Side-chain substitutions in a minibinder against a nuclear transport factor 2 family protein

A leucine projecting from a helix lay at the centre of the site on the target, a nuclear transport factor 2 family protein from Sphingomonadaceae. Around it ran a hydrophobic patch with charged and polar edges, which a 94-residue minibinder covered. The structures and binding changes described here were predicted by a computational model, and none was observed experimentally.

Target sequence: MSRELYPEEPAMTDRWIRDQLEVRCCIESYSDAVMRRDSGAVMALWADDCRWGVPDMPGLEEVLGKDAIRKAFEDAQALFPFVFLLCVPQHVAIDGDQAVARTYTTETLKDHSGSIRKALGRYDDRLDRIDGRWLFTERIWTMLFSE

Starting binder sequence: SLLGILGDEGDPLYRELKRSIRRAFPRLADAFLEVLREARERLEARPGPDSEDILRIVLEVAKENYDFESQEVMVFMFALAVRLRIAREAEAAQ

This is the structural model for those sequences.
Amino acid sequence: MSRELYPEEPAMTDRWIRDQLEVRCCIESYSDAVMRRDSGAVMALWADDCRWGVPDMPGLEEVLGKDAIRKAFEDAQALFPFVFLLCVPQHVAIDGDQAVARTYTTETLKDHSGSIRKALGRYDDRLDRIDGRWLFTERIWTMLFSE
Amino acid sequence: SLLGILGDEGDPLYRELKRSIRRAFPRLADAFLEVLREARERLEARPGPDSEDILRIVLEVAKENYDFESQEVMVFMFALAVRLRIAREAEAAQ
Repeated sequence: MSRELYPEEPAMTDRWIRDQLEVRCCIESYSDAVMRRDSGAVMALWADDCRWGVPDMPGLEEVLGKDAIRKAFEDAQALFPFVFLLCVPQHVAIDGDQAVARTYTTETLKDHSGSIRKALGRYDDRLDRIDGRWLFTERIWTMLFSE
Repeated sequence: SLLGILGDEGDPLYRELKRSIRRAFPRLADAFLEVLREARERLEARPGPDSEDILRIVLEVAKENYDFESQEVMVFMFALAVRLRIAREAEAAQ
């Protein structure tokens, strides 16, 4: 009877592991879609009610809804013919059908002059589980370093 | 033509871009507006430059002739890219 030190029941452990993996895969799928320049794939990872923010970027402090986010993404694409982006989720906290994540980013961009720019940042992410899928409701990007 | 965005006072998108630049860069606005004028001069010799041509030449001028910080250039270039998209959409709708 006193087997409390044994692993948790599979259903509880499986649910937590599945949620962790799915949230992290959503975050990683975002950077892949960005690198493929696939605005449809990027937008498919967003919930209908959503916001994206880059507080230090005039014009992008708060972008509400999928249509506006798509336009902002495509405007950024016009500036950088090459983008390599990795989104690395470091902390994912799940509470039922809601999650928050701290996701570090590293970007290498080539502008139209051929110059290379590097930026390190952090997303403070919020996600909801909607119809069996984890989707972004908020991504707020803070620049940590650029050159 | 898309070149109106680079300094045509009769172009409402240029006037909006100018106001955006002045709000974002009170001290540097004149320098960024000069970048637009210099880029326009380079582009006027070309038949029908597209948005990529405009963005490339404006960026080239900004990097060659001025000592802006990278973030300042990024903010400036994004403001331009937005207005170029709007101008293209307006032309396509005609």

That leucine was target L79, and in the starting complex M77, F78 and A81 of binder helix 5 surrounded it. Earlier in that helix, M74 and V75 met the target loop bearing M57 and P58, while farther along R85 formed a salt bridge with target D75. Binder helix 4 laid L55 against target A78 and placed E52, R56 and L59 around target H112. Its K63 paired with target D111 and hydrogen-bonded to target S113 and S115. Each trial was built on and compared with the reference, meaning the best design up to that point.

Trial 1. Against the starting design, Q71R with M74L likely won on binding. In helix 5, binder Q71 had only grazed target D56, M57 and M143, whereas the longer arginine donated a hydrogen bond to the D56 backbone and rested against M143. Binder M74 had touched target M57, but the leucine lay against target F80 and R117, and binder F78 picked up target A76. Either the new hydrogen bond or the rearranged packing could have helped, and the trial did not separate them. Both substitutions were carried forward as the reference.

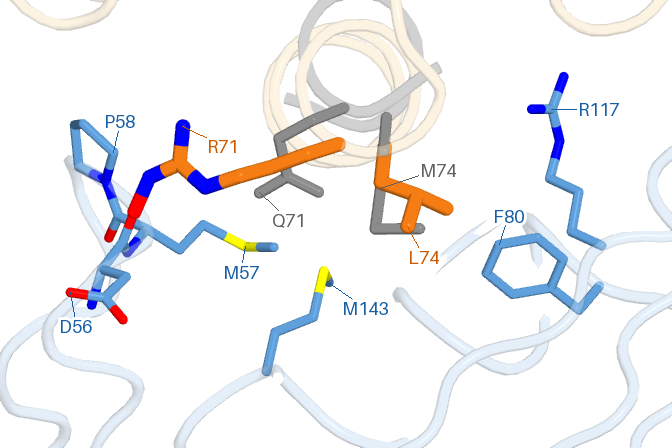
Q71R and M74L near target D56, M57, F80, R117 and M143, with old side chains in gray, new ones in orange and target residues in blue. Dashes in these pictures mark polar contacts in a single prediction; the text counts only contacts that most of the models share.

Trial 2. The predicted effect of A81F on binding was strongly negative. Binder A81 in helix 5 had held its methyl group against target L79, and with phenylalanine there the complex could no longer be modelled reliably. The helices probably approached too closely at this point to admit an aromatic ring.

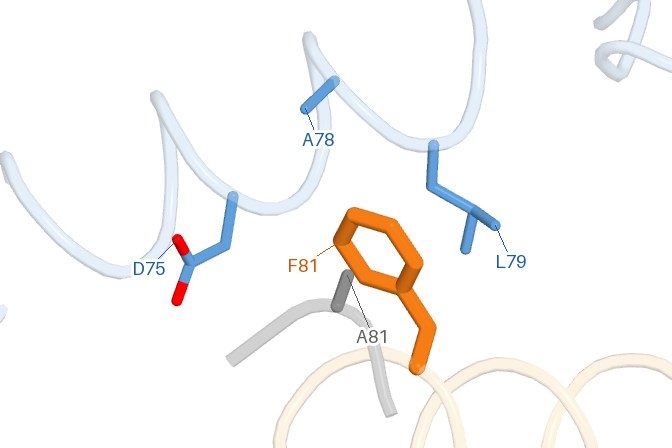
A81F beside target D75, A78 and L79.

Trial 3. Following R85Q, the target was predicted to be bound far worse than by the reference. Binder R85 in helix 5 had lain against target K71 and D75, forming a salt bridge with the aspartate despite the nearby positive lysine. The variant gave no dependable binding mode. Glutamine is shorter and neutral, so losing the ion pair and packing presumably outweighed any relief from repulsion.

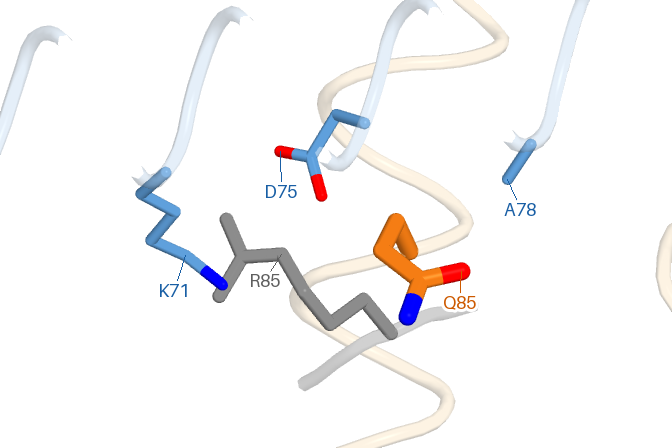
R85Q with target K71, D75 and A78.

Trial 4. With R71E, the binder was expected to bind much less tightly. Its arginine had hydrogen-bonded to the backbone of target D56 and leaned on target M143, while the glutamate variant could not be placed with any certainty. A carboxylate cannot donate a hydrogen bond to a backbone carbonyl, and it may also have been repelled by the aspartate's side chain.

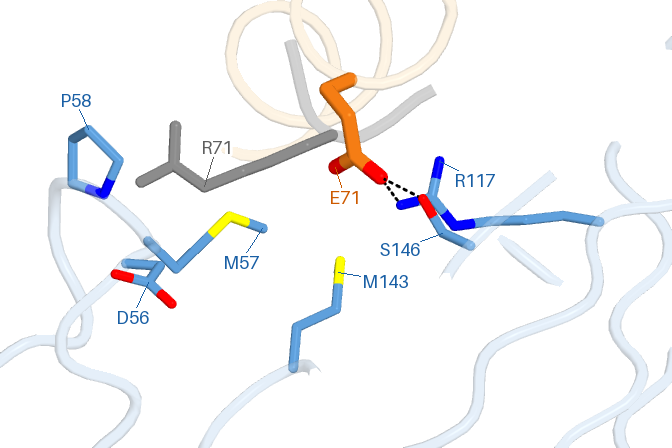
R71E among target D56, M57, P58, R117 and M143.

Trial 5. What S70Y and R85Q did to modelled binding was weaken it severely. In the reference, S70 of binder helix 5 hydrogen-bonded to target R117 and touched target E147, and binder R85 paired with target D75. No trustworthy complex emerged for the variant. Because R85Q alone had already caused a large loss, the result said little about whether a bulky tyrosine could replace the serine.

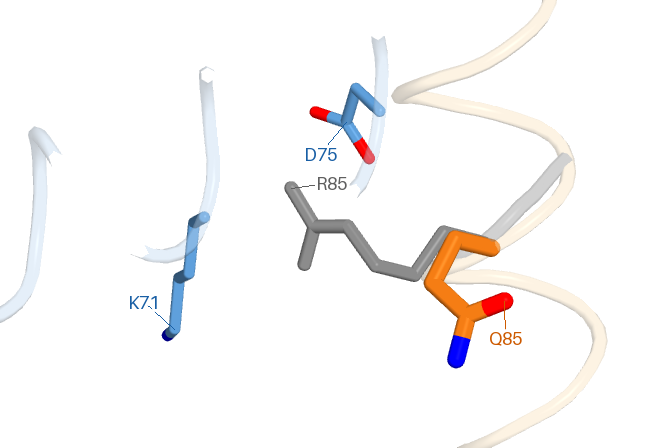
R85Q near target K71 and D75, with the variant superimposed on the reference pose.

Trial 6. Computed binding of the target after L74A and V82F deteriorated sharply. Along helix 5, binder L74 had contacted target F80 and R117, and binder V82 had sat against target D75. The variant's position on the target was uncertain. Alanine may have left a hydrophobic gap, or phenylalanine may have crowded the aspartate, but neither substitution was tested alone.

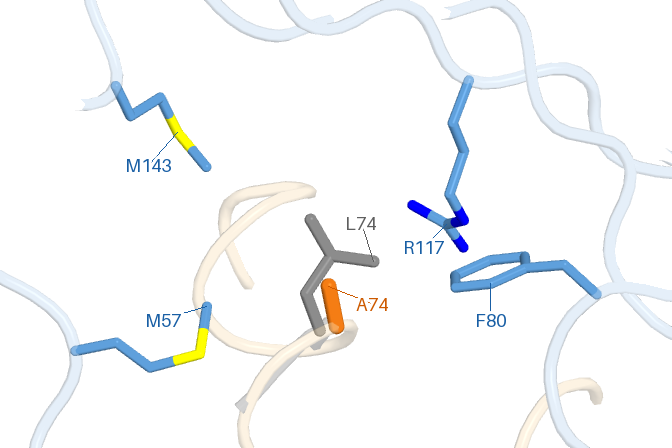
L74A with target M57, F80, R117 and M143, the variant overlaid on the reference pose.

Trial 7. Against the reference, A81G likely lost on binding by a wide margin. Glycine removed the binder methyl group that had met target L79, and no convincing arrangement of the chains remained. Its flexible backbone may also have loosened helix 5. Taken with A81F, this suggested a position that needed a side chain but had room only for a small one.

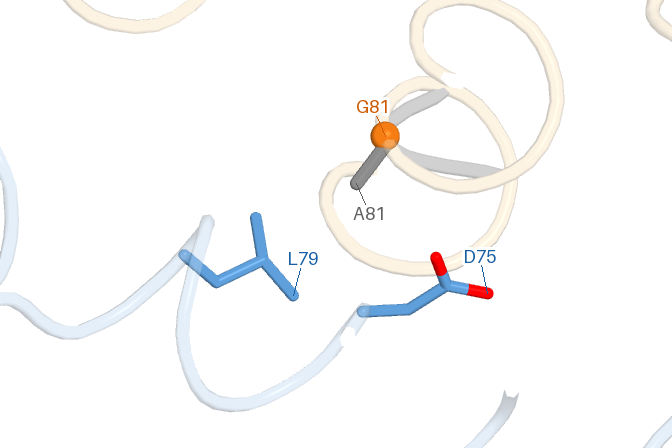
A81G opposite target D75 and L79, with the variant placed in the reference pose.

Trial 8. The computed effect of L55T with S70T on binding was heavily negative. Binder L55 in helix 4 had covered target A78 and L79, and binder S70 had hydrogen-bonded to target R117. The new contacts could not be established. Threonine offers less nonpolar surface than leucine, and although it keeps serine's hydroxyl, its branch restricts how that group can point. Either substitution, or both, could have been responsible.

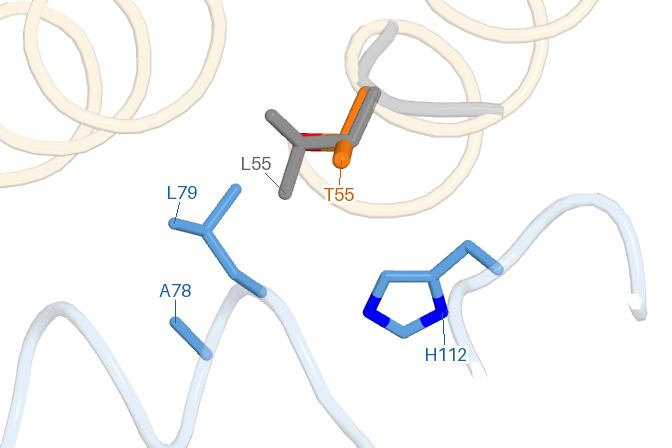
L55T near target A78, L79 and H112, the variant superimposed on the reference pose.

Trial 9. Following M77W, the target was expected to be held far more weakly than by the reference. Binder M77 in helix 5 had nestled against target L79, and the tryptophan variant found no well-defined fit. Both side chains are hydrophobic, so shape was the likelier problem: methionine can bend around a neighbouring leucine in a way that a broad, rigid indole cannot.

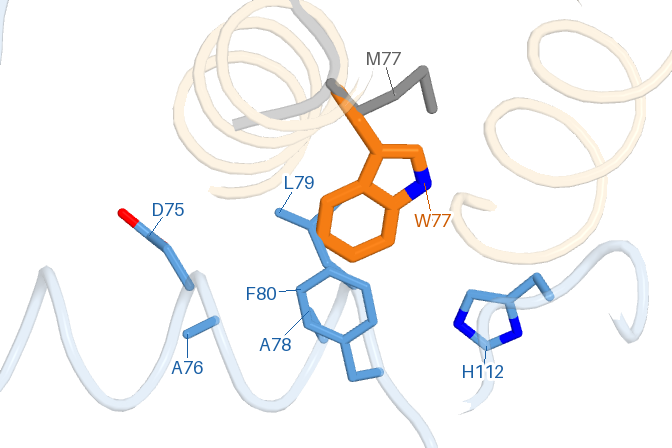
M77W with target A76, A78, L79, F80 and H112, the variant overlaid on the reference pose.

Trial 10. With F78Q, the binder was predicted to bind far less tightly. The ring of binder F78 had extended from helix 5 across target L60, D75, A76 and L79, spanning loop and helix. With glutamine, the binding geometry was unresolved. A polar amide was probably a poor partner for this largely nonpolar surface, as well as being too small to cover it.

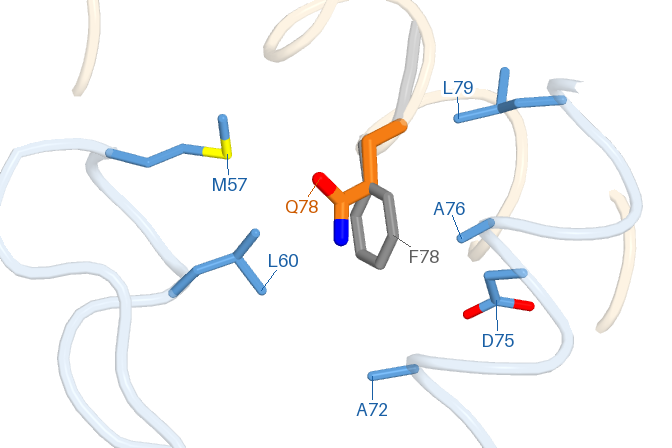
F78Q among target L60, D75, A76 and L79, with the variant placed in the reference pose.

Trial 11. What F78I did to predicted binding was weaken it greatly. Isoleucine kept a hydrophobic side chain where the binder's ring had met target L60, A76 and L79, yet it too gave no reliable complex. The two substitutions at this position suggested that hydrophobicity alone was insufficient, and that the reach and flat face of phenylalanine mattered.

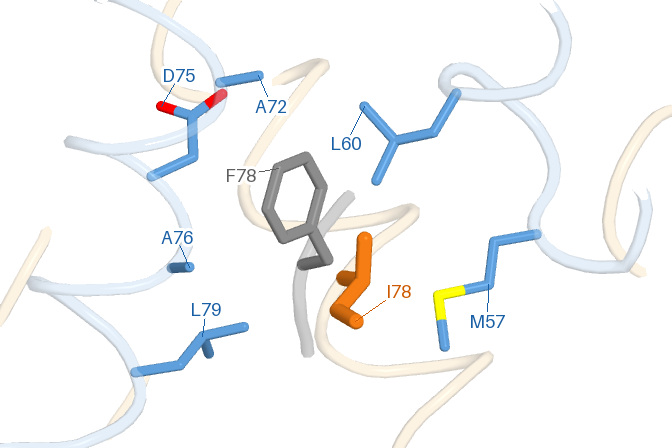
F78I with target M57, L60, A72, D75, A76 and L79.

Trial 12. Modelled binding of the target after R71I deteriorated drastically. Isoleucine might in principle have packed against target M143, but it could not replace the arginine's hydrogen bond to the target D56 backbone, and the variant's placement was doubtful. With both acidic and nonpolar replacements faring badly, the position appeared to prefer a long, positively charged hydrogen-bond donor.

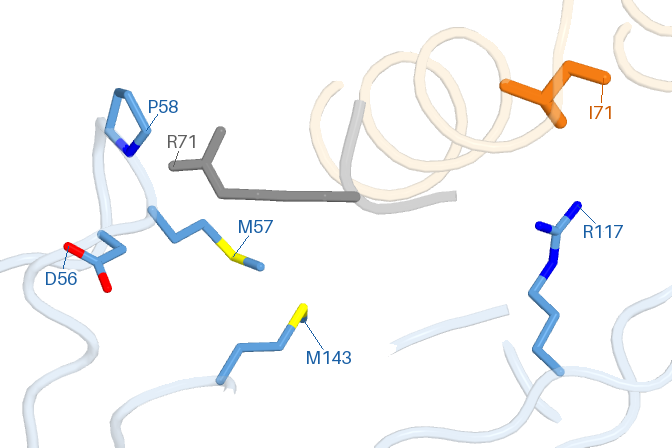
R71I near target D56, M57, P58 and M143, the variant superimposed on the reference pose.

Trial 13. Against the reference, I86E likely won on binding by a wide margin. Neither isoleucine nor glutamate at this position in binder helix 5 made a persistent contact with the target, so the contacts did not explain the gain. Glutamate may have suited a solvent-facing position or steadied the binder's own fold, though that was conjecture. I86E joined Q71R and M74L in the new reference.

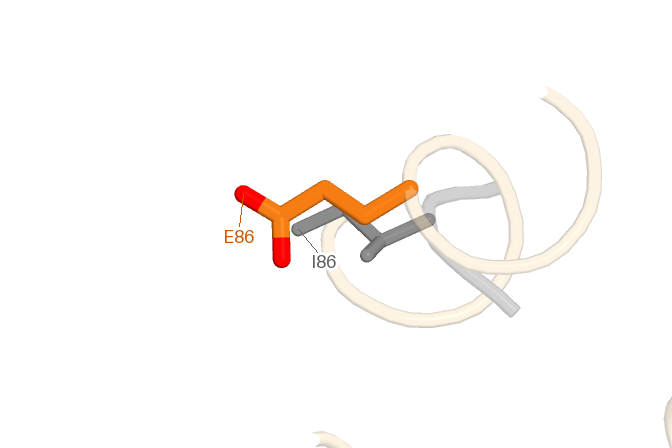
I86E on the binder, with no target residue near enough to be drawn.

Trial 14. The predicted effect of E52Q on binding was strongly negative. Binder E52 in helix 4 had rested against target H112, and the glutamine formed a hydrogen bond to that histidine, while elsewhere binder V82 lost its packing against target D75. These modest changes did not readily account for so large a loss. The negative charge may have mattered, and an added hydrogen bond was evidently no guarantee of a better design.

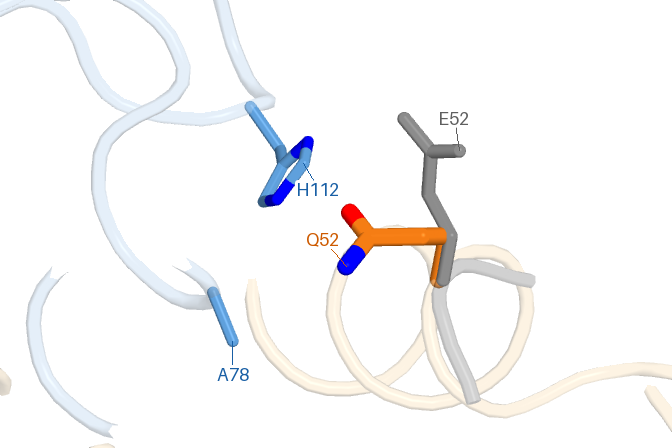
E52Q beside target A78 and H112.

Trial 15. Following E52Y and R85Y, the target was predicted to be bound much worse than by the reference. The binder gave up both the glutamate beside target H112 and the arginine paired with target D75, and no credible complex was obtained. The tyrosines' effects could not be separated, but the result agreed with the earlier losses when either charged residue was replaced by glutamine.

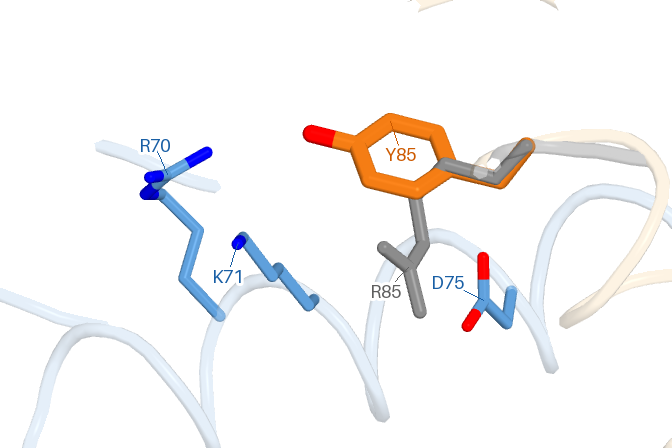
R85Y near target R70, K71 and D75, the variant overlaid on the reference pose.

Trial 16. With V82K, the binder was expected to bind more tightly. Its valine in helix 5 had packed against target D75, whereas the lysine only brushed that residue and formed no salt bridge. Direct contacts therefore did not explain the improvement. Longer-range attraction to the aspartate was one possibility, and another was a steadier helix, since the lysine sat one turn from binder E86. The substitution was kept.

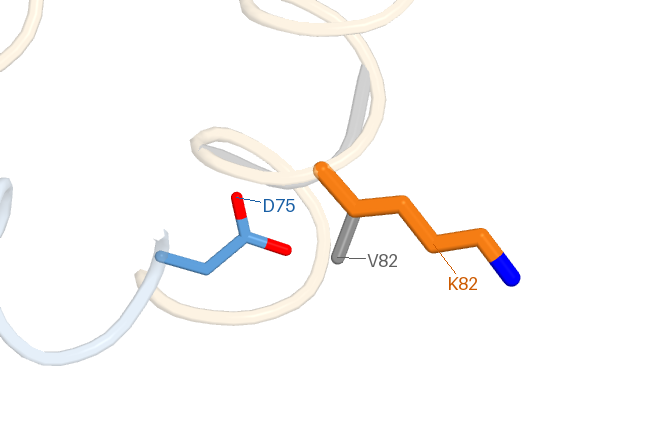
V82K next to target D75.

The best design overall came from trial 16 and carried Q71R, M74L, V82K and I86E. It was predicted to bind far better than the starting design, and its interface was modelled with confidence.

Final binder sequence: SLLGILGDEGDPLYRELKRSIRRAFPRLADAFLEVLREARERLEARPGPDSEDILRIVLEVAKENYDFESREVLVFMFALAKRLREAREAEAAQ

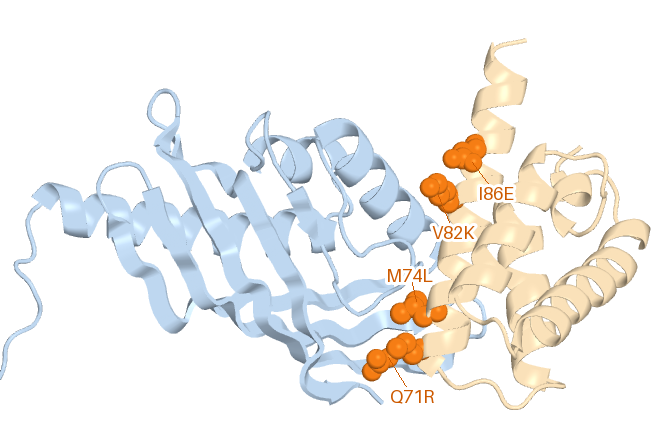
The whole final complex, with the target in pale blue, the binder in pale orange and the side chains that differ from the start as orange spheres.

The predictions favored a closely fitted hydrophobic surround for target L79: a flexible methionine at binder position 77, a phenylalanine at 78 and a small alanine at 81, with binder L55 alongside. In the final complex, binder L74, V75 and A24 extended this packing over the patch formed by target M57, P58 and F80. At the edges, the favored arrangement paired binder R85 with target D75 and kept the acidic binder E52 beside target H112. Binder R56, L59 and K63 also engaged that part of the target, the lysine through a salt bridge to target D111, though none of them was varied.

The predictions also favored arginine at binder position 71, although it was not among the final interface contacts, and lysine at 82 and glutamate at 86, where contact was marginal or absent. They argued against enlarging binder M77 or A81, trimming A81 to glycine, giving up the ring of F78, making position 71 acidic or nonpolar, and neutralizing binder E52 or R85.